Researcher: The target is a bacterial DUF6314 domain-containing protein, and the binder is a 68-residue minibinder.

Target: MFDLWQELQKINHYHYQSQPGANSVMGWAGAGSGDVTCELDDQQTLYFKEAGQFTLQQNGYTVDTQNEFIWQRLNEHQIKLLHSRFGRNNAVELFVLSYHAETQQWISDAAHVCADDLYSSTVQWQDNAVEFSWTITGPRKQENLHYRYTR

Starting binder: RKKSKKRIELPKEFYEEFPPGFEFPPNIRQALIISKIQLEKLEKSPKDNSELIEKVKRIIKMLEEMLQ

In silico complex, binder last:
């Protein structure tokens, strides 16, 4: 069994790629990397702070970046993902990941963060890393986002 | 435990147009630079993005005022 909850707590680094499709109006093609700082609260909530840099493919401009995800353990086989873009007291639920033993993957249930946008994701263990891929599809969005989390 | 650094307060409109998985700049100057690059991209696009162009122009104005 791929124990995502335990592996997330060990992560110290990320690599991030964005490859938007033709429908993406605001998406940025590029790649970045940085550090992950984990904070475990009440044994059920993991704050996942990301800080690093991102380089735009179109012109090579490099920007400092930060983000924060919240992983919340619901049970042995389900983990909720939220973000704290508007503060931890206003966390926005993204989706619930459920474990699929046949593929050894954590896969999101279908979710709408906005009425017109559909979010989906797959998380797997590969090459000693947590590989987190997700897509966002909507009227102005066709985002393909890939994180590789390592110790 | 208190936060060790104050989170930058960018205009709400900035966050609305970026997907939740996007890493975003922690400072106003870089947010302004990215917004100007985005505006240029939108203005060169053959699609009619006039409503979004106006939104990004408003974001740029807000960020410029925050730097005053």
């Amino acid at each position: 069994m791929f124990d995502l909850w335990q592996e997330l707590q060990k992560i110290n680094h990320y690599h991030y790629q964005s490859q938007p499709g033709a429908n993406s109006v605001m998406g940025w093609a590029g790649a970045g990397s940085g550090d992950v700082t984990c904070e475990l609260d009440d044994q059920q909530t993991l704050y996942f702070k990301e800080a690093g840099q991102f380089t735009l493919q179109q012109n090579g401009y490099t920007v400092d970046t930060q983000n924060e995800f919240i992983w919340q353990r619901l049970n042995e086989h389900q983990i909720k993902l939220l973000h704290s873009r508007f503060g931890r007291n206003n966390a926005v639920e993204l989706f619930v990941l459920s474990y699929h033993a046949e593929t050894q993957q954590w896969i999101s249930d279908a979710a709408h963060v906005c009425a017109d946008d559909l979010y989906s994701s797959t998380v797997q263990w590969q090459d000693n890393a947590v590989e987190f891929s997700w897509t966002i599809t909507g009227p102005r969005k066709q985002e393909n986002l890939h994180y590789r989390y390592t110790r | 435990r208190k936060k060790s650094k104050k989170r930058i307060e960018l205009p709400k409109e900035f966050y609305e147009e970026f997907p939740p998985g996007f890493e975003f700049p922690p400072n106003i100057r870089q947010a302004l630079i990215i917004s100007k690059i985005q505006l240029e991209k939108l203005e060169k696009s053959p699609k009619d993005n006039s409503e979004l162009i106006e939104k990004v122009k408003r974001i740029i104005k807000m960020l410029e005022e925050m730097l005053q």

What is the site like?

Modeller: It spans strands and loops, mixing aromatic, aliphatic and charged side chains. Every structure and binding outcome here comes from computation, with nothing measured. The best design so far serves as each round's template.

Researcher: Binder Lys47, in a loop, only grazes target Asn23 and Val25. How would affinity compare with the replacement K47R?

Modeller: Predicted affinity is higher, so K47R enters the template. Arg47 hydrogen-bonds to the backbone of target Asn23 and rests against Val25. Its longer reach and extra hydrogen-bond donors probably suit this loop.

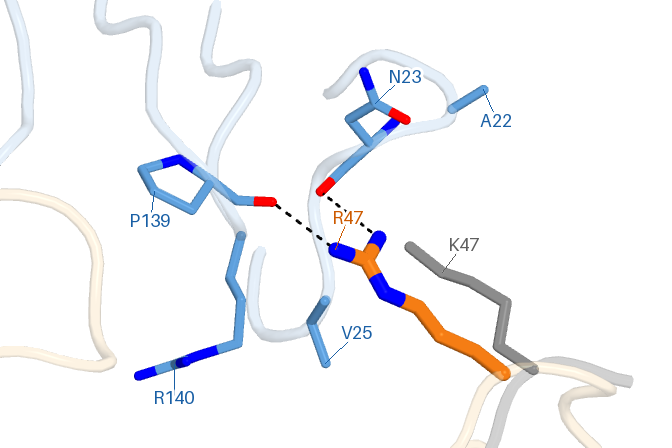
K47R beside target Asn23 and Val25, with the old side chain gray, the new one orange and target residues blue. In every panel, a dashed line is a polar contact in that particular model; some don't hold up in repeat predictions, and the text doesn't count them.

Researcher: Binder Glu23, in the loop after the first helix, forms a salt bridge with target Arg85, while Arg47 holds Asn23. How would E23K+R47Q change the interaction?

Modeller: It is predicted to weaken it greatly, and no reliable pose emerges. Lysine could repel Arg85, and glutamine has less reach than arginine, but their effects can't be separated.

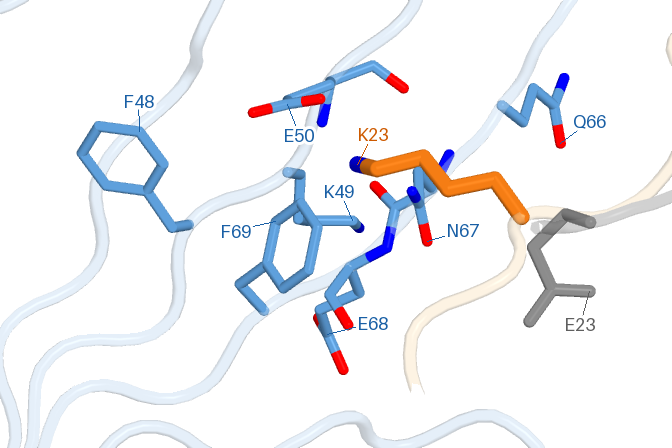
E23K laid onto the template's pose, near target Glu50, Gln66 and Asn67.

Researcher: Binder Gly21 makes a backbone hydrogen bond to target Asn67, and Lys41 bonds to the backbone of target Gly27. Does G21S+K41Q disrupt association?

Modeller: Yes, predicted association suffers. The binder sits differently, with Ser21 brushing target Gln66 and Gln41 bonding to the backbone of Glu93. Losing either glycine's flexibility or lysine's charge could be responsible.

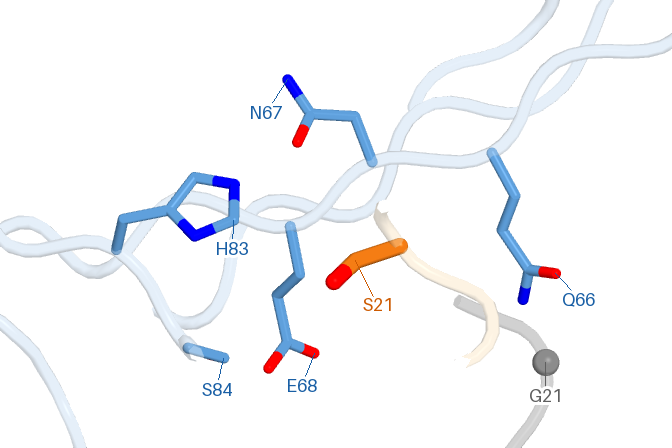
G21S near target Gln66 and Asn67, with the old binder laid onto the new pose.

Researcher: In the binder's second helix, Ile37 and Gln38 both lie against target Trp28, and Gln38 also bonds to Val25's backbone. What affinity would I37Q+Q38M have?

Modeller: Far lower than the template's, by prediction, with no dependable pose. The pair puts a polar group beside the tryptophan and removes a hydrogen-bonding amide, and either may hurt.

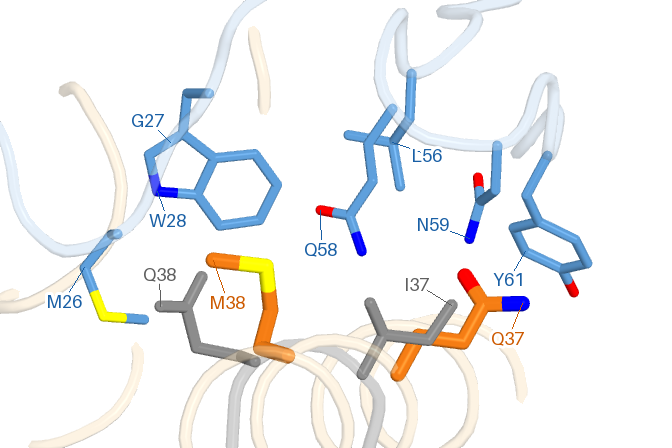
I37Q+Q38M near target Met26, Gly27 and Trp28.

Researcher: Binder Glu17 pairs with target Arg140, and Arg47 bonds to Asn23. What would E17L+R47E do to the interaction?

Modeller: It would weaken it sharply in the model, leaving the binder's placement uncertain. Leucine cannot form the salt bridge, and glutamate cannot donate a hydrogen bond to a backbone carbonyl, so both are suspects.

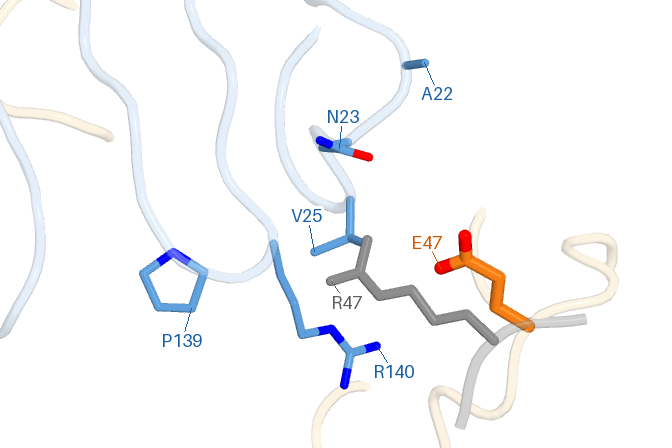
R47E near target Asn23, Val25 and Arg140.

Researcher: Binder Gln30 touches target Val63 and bonds to Asp64's backbone, while Ile37 meets Trp28. Is association disrupted by Q30G+I37M?

Modeller: Yes, it is computed to be weaker. Met37 keeps target Trp28 and adds Tyr61, but Gly30 makes no lasting contact, and binder Glu17 loses its salt bridge. Glycine may also loosen the helix, though its share of the loss is unknown.

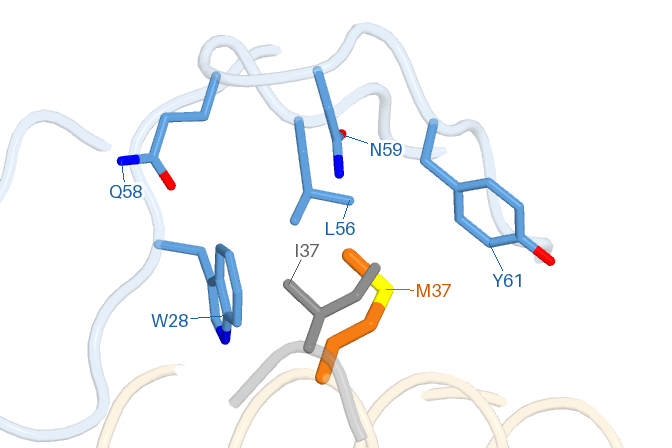
I37M near target Trp28 and Tyr61.

Researcher: With the template still pairing Gln30 with target Asp64 and Ile37 with target Trp28, how would Q30L+I37F compare in affinity?

Modeller: Expected affinity is much lower, and the pose is unresolved. Leucine gives up glutamine's hydrogen bond, and phenylalanine may be too bulky beside the tryptophan.

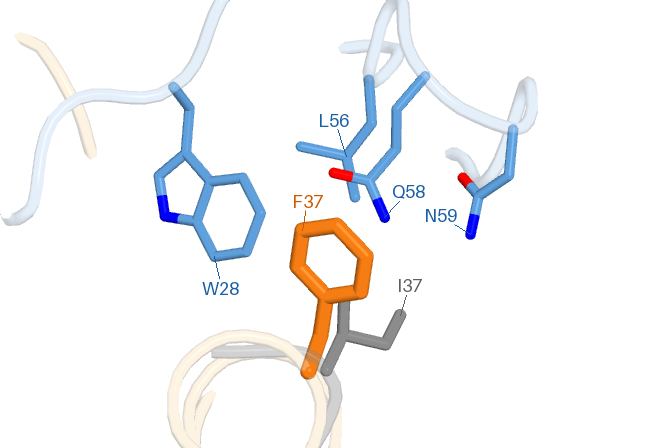
I37F laid onto the template's pose, near target Trp28 and Leu56.

Researcher: Binder Ile34 nestles against target Trp28 and Leu56, one helical turn from Ile37. How would I34Q+I37N affect the interaction?

Modeller: The prediction is a severe weakening, without a trustworthy pose. Two amides probably make a poor match for this hydrophobic patch, since burying them costs their hydrogen bonds to water.

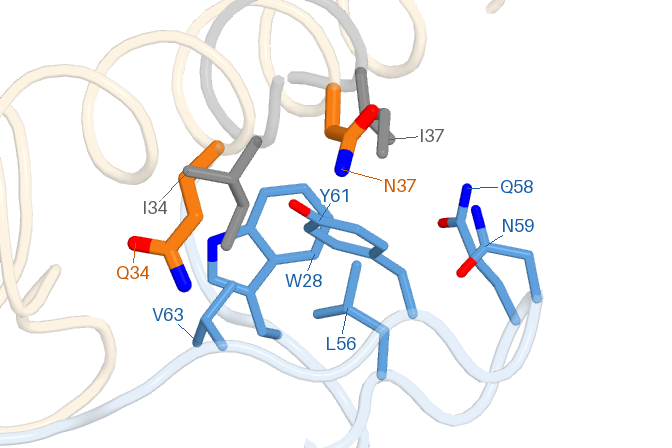
I34Q+I37N laid onto the template's pose, near target Trp28, Leu56 and Val63.

Researcher: Binder Ile37 touches target Trp28, and Lys41 bonds to Gly27's backbone. Does I37L+K41R disrupt association?

Modeller: No, predicted association is promoted, and both replacements join the template. Leu37 keeps the Trp28 contact. Arg41 also lies against that ring and bonds to the backbones of target Val25, Met26 and Gly27. Arginine's flat guanidinium group can serve several carbonyls at once, which plausibly helps, although leucine may contribute too.

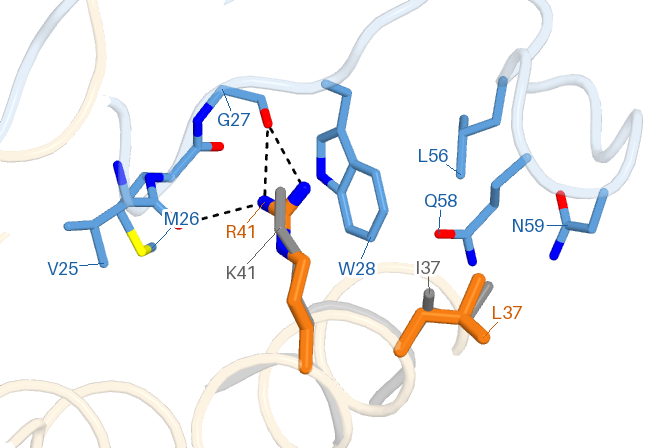
I37L+K41R beside target Val25, Met26, Gly27 and Trp28.

Researcher: Binder Glu16 makes a backbone hydrogen bond to target Lys141, and Arg41 holds that loop. Where would E16K+R41Y leave affinity?

Modeller: Far below the template's in the prediction, with no settled pose. Tyrosine cannot reproduce arginine's set of bonds, and lysine brings positive charge toward target Lys141, so either could matter.

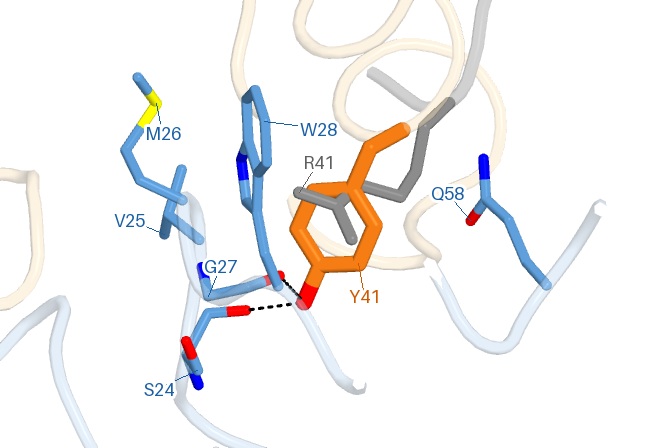
R41Y near target Val25, Met26, Gly27 and Trp28.

Researcher: Binder Glu23 now bonds to target His83 as well as Arg85, and Ile34 contacts target Leu56, Tyr61 and Val63. How would E23N+I34G alter the interaction?

Modeller: It is expected to weaken it greatly, and the binder can't be placed with confidence. Asparagine lacks the charge for a salt bridge, while glycine likely leaves the hydrophobic patch uncovered.

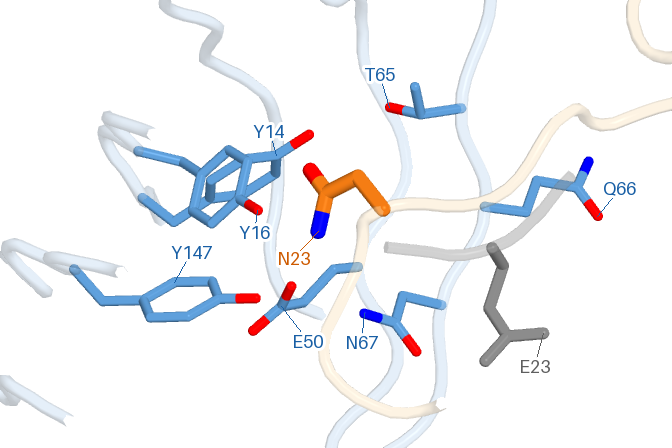
E23N laid onto the template's pose, near target Tyr16, Glu50 and Asn67.

Researcher: Binder Gly21 bonds to target Asn67, and Glu23 to target His83 and Arg85. Would G21K+E23Y disrupt association?

Modeller: Yes, severely, according to the model. Lys21 hardly reaches Asn67, Tyr23 finds no steady partner, and binder Tyr15, Glu16 and Phe18 lose backbone hydrogen bonds. The pair seems to unseat this whole stretch.

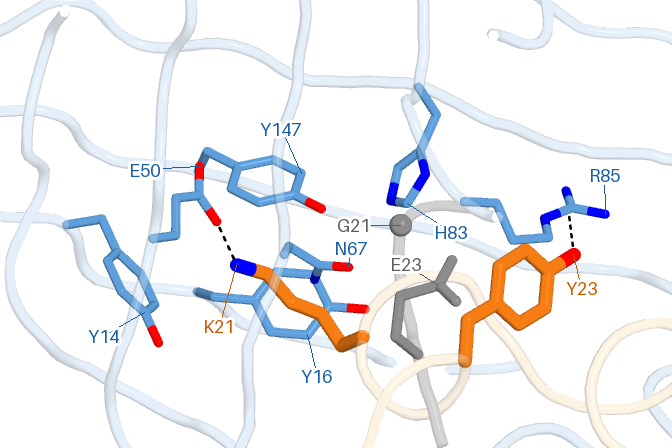
G21K+E23Y near target Asn67, His83 and Arg85.

Researcher: Alongside Glu23's salt bridge, the template has Arg47 bonding to target Asn23 and the backbone of Pro139. How would affinity compare for E23W+R47Y?

Modeller: Modelled affinity is much lower. The pose shifts, and Trp23 lies among target Tyr16, Trp28, Phe54, Val63 and Thr65, while Tyr47 has no stable contact. The new packing apparently cannot repay the lost polar bonds.

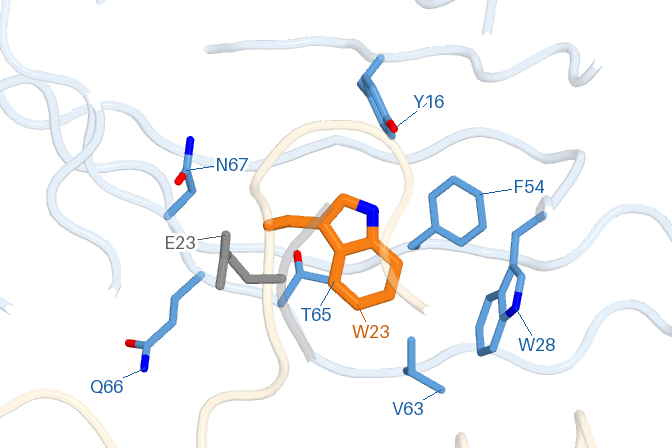
E23W among target Tyr16, Trp28, Phe54 and Val63.

Researcher: Binder Pro20 sits against target His83, Leu94, Tyr119 and Trp134, with a backbone hydrogen bond to His83. How would P20Q change the interaction?

Modeller: It would weaken it, the prediction says. Gln20 touches only target Tyr119 and Ile136, and binder Glu16 and Phe18 lose backbone bonds. A flexible, polar side chain probably fills this largely hydrophobic pocket less well than a ring.

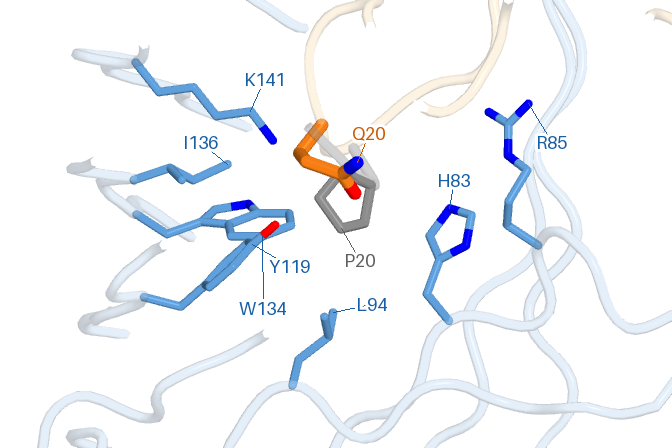
P20Q near target His83, Leu94, Tyr119 and Ile136.

Researcher: Binder Arg41 bonds to the target backbone from Val25 to Gly27, and Arg47 to Asn23 and Pro139. Does R41N+R47L disrupt association?

Modeller: Yes, computed association is poorer. Asn41 bonds to target Gln58 instead, and Leu47 merely skims Val25. Asparagine seems too short to span the loop, and leucine's side chain offers no donors.

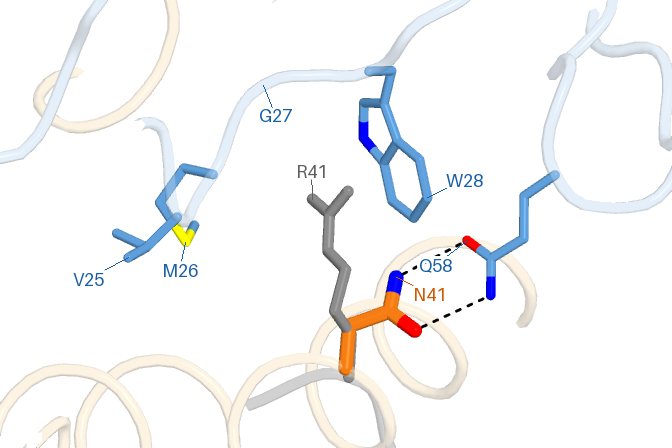
R41N near target Gly27, Trp28 and Gln58.

Researcher: Binder Tyr15 leans on target Arg85 and Phe86, with a backbone bond to Arg85, while Arg47 holds Asn23 and Pro139. What affinity would Y15Q+R47E have?

Modeller: A far lower one is predicted. The binder adopts another pose, where neither new residue keeps hold of the target. Losing the aromatic ring and reversing the charge are both plausible causes.

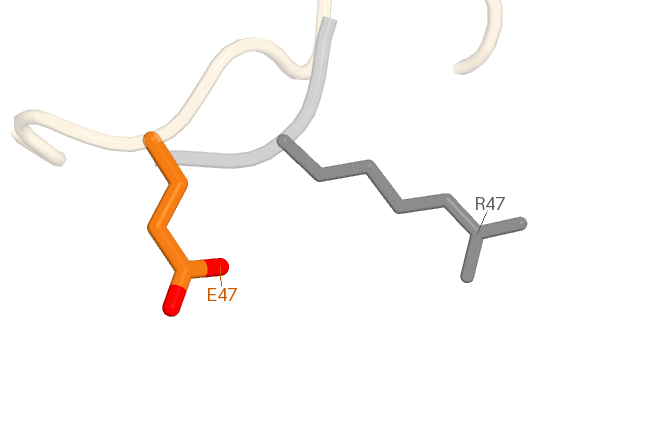
R47E with the old binder laid onto the new pose, and no target residue close enough to be drawn.

Researcher: Binder Phe18 touches target Met26 and makes a backbone bond to Arg85, while Pro20 occupies the pocket by target Leu94. What would F18L+P20Y do to the interaction?

Modeller: It is predicted to strengthen it, so both replacements are kept. Leu18 retains the backbone bond and rests on target Arg85. Tyr20 contacts target His83, Arg85, Phe86, Val92, Leu94, Val113 and Tyr119, and makes a backbone hydrogen bond to Tyr119. A large ring probably fills the pocket better than proline or glutamine, though the gain can't be assigned to tyrosine alone.

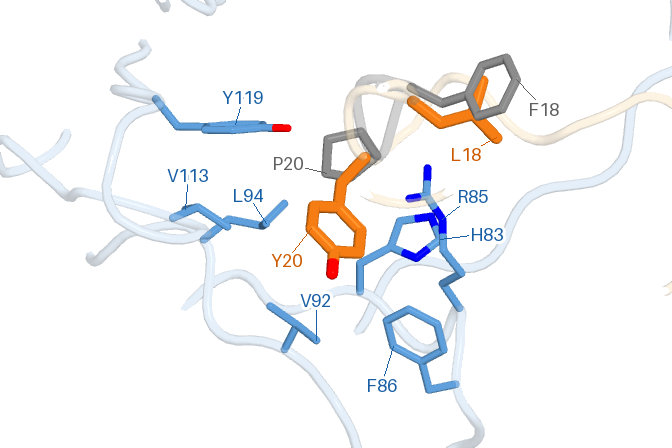
F18L+P20Y among target His83, Arg85, Phe86, Leu94 and Tyr119.

Researcher: Which design is best overall?

Modeller: The one carrying F18L+P20Y+I37L+K41R+K47R. Its modelled interface is confident, and its predicted binding is far better than the starting binder's.

Final binder: RKKSKKRIELPKEFYEELPYGFEFPPNIRQALIISKLQLERLEKSPRDNSELIEKVKRIIKMLEEMLQ

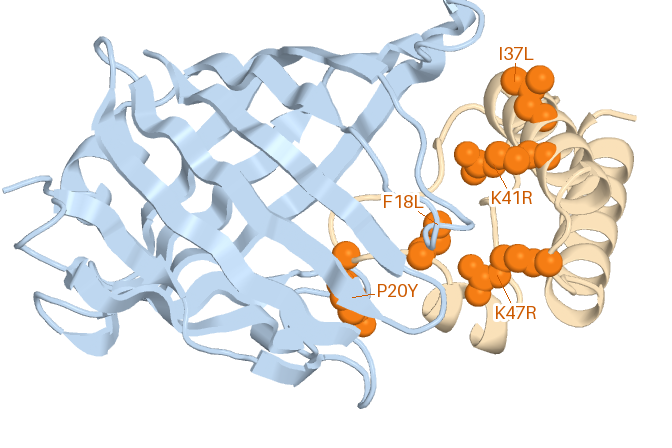
The final complex, with the target pale blue, the binder pale orange and side chains that differ from the start as orange spheres.

Researcher: What does this target want from a binder?

Modeller: The predictions favor arginines at binder positions 41 and 47, donating hydrogen bonds to the target's loop backbone from Asn23 to Gly27. They favor aliphatic side chains at binder positions 34 and 37, covering target Leu56, Tyr61, Val63 and Trp28, flanked by hydrogen-bonding glutamines at 30 and 38.

Around target Arg85, the favored binder has Tyr15, Leu18, a pocket-filling Tyr20, a flexible Gly21 and an acidic Glu23, while its Glu17 pairs with target Arg140.

The predictions argue against polar side chains at binder positions 20, 34 and 37, glycine in the second helix, and giving up Glu23 or either arginine. Only K47R and P20Q appear on their own, so the other preferences are inferred from paired replacements.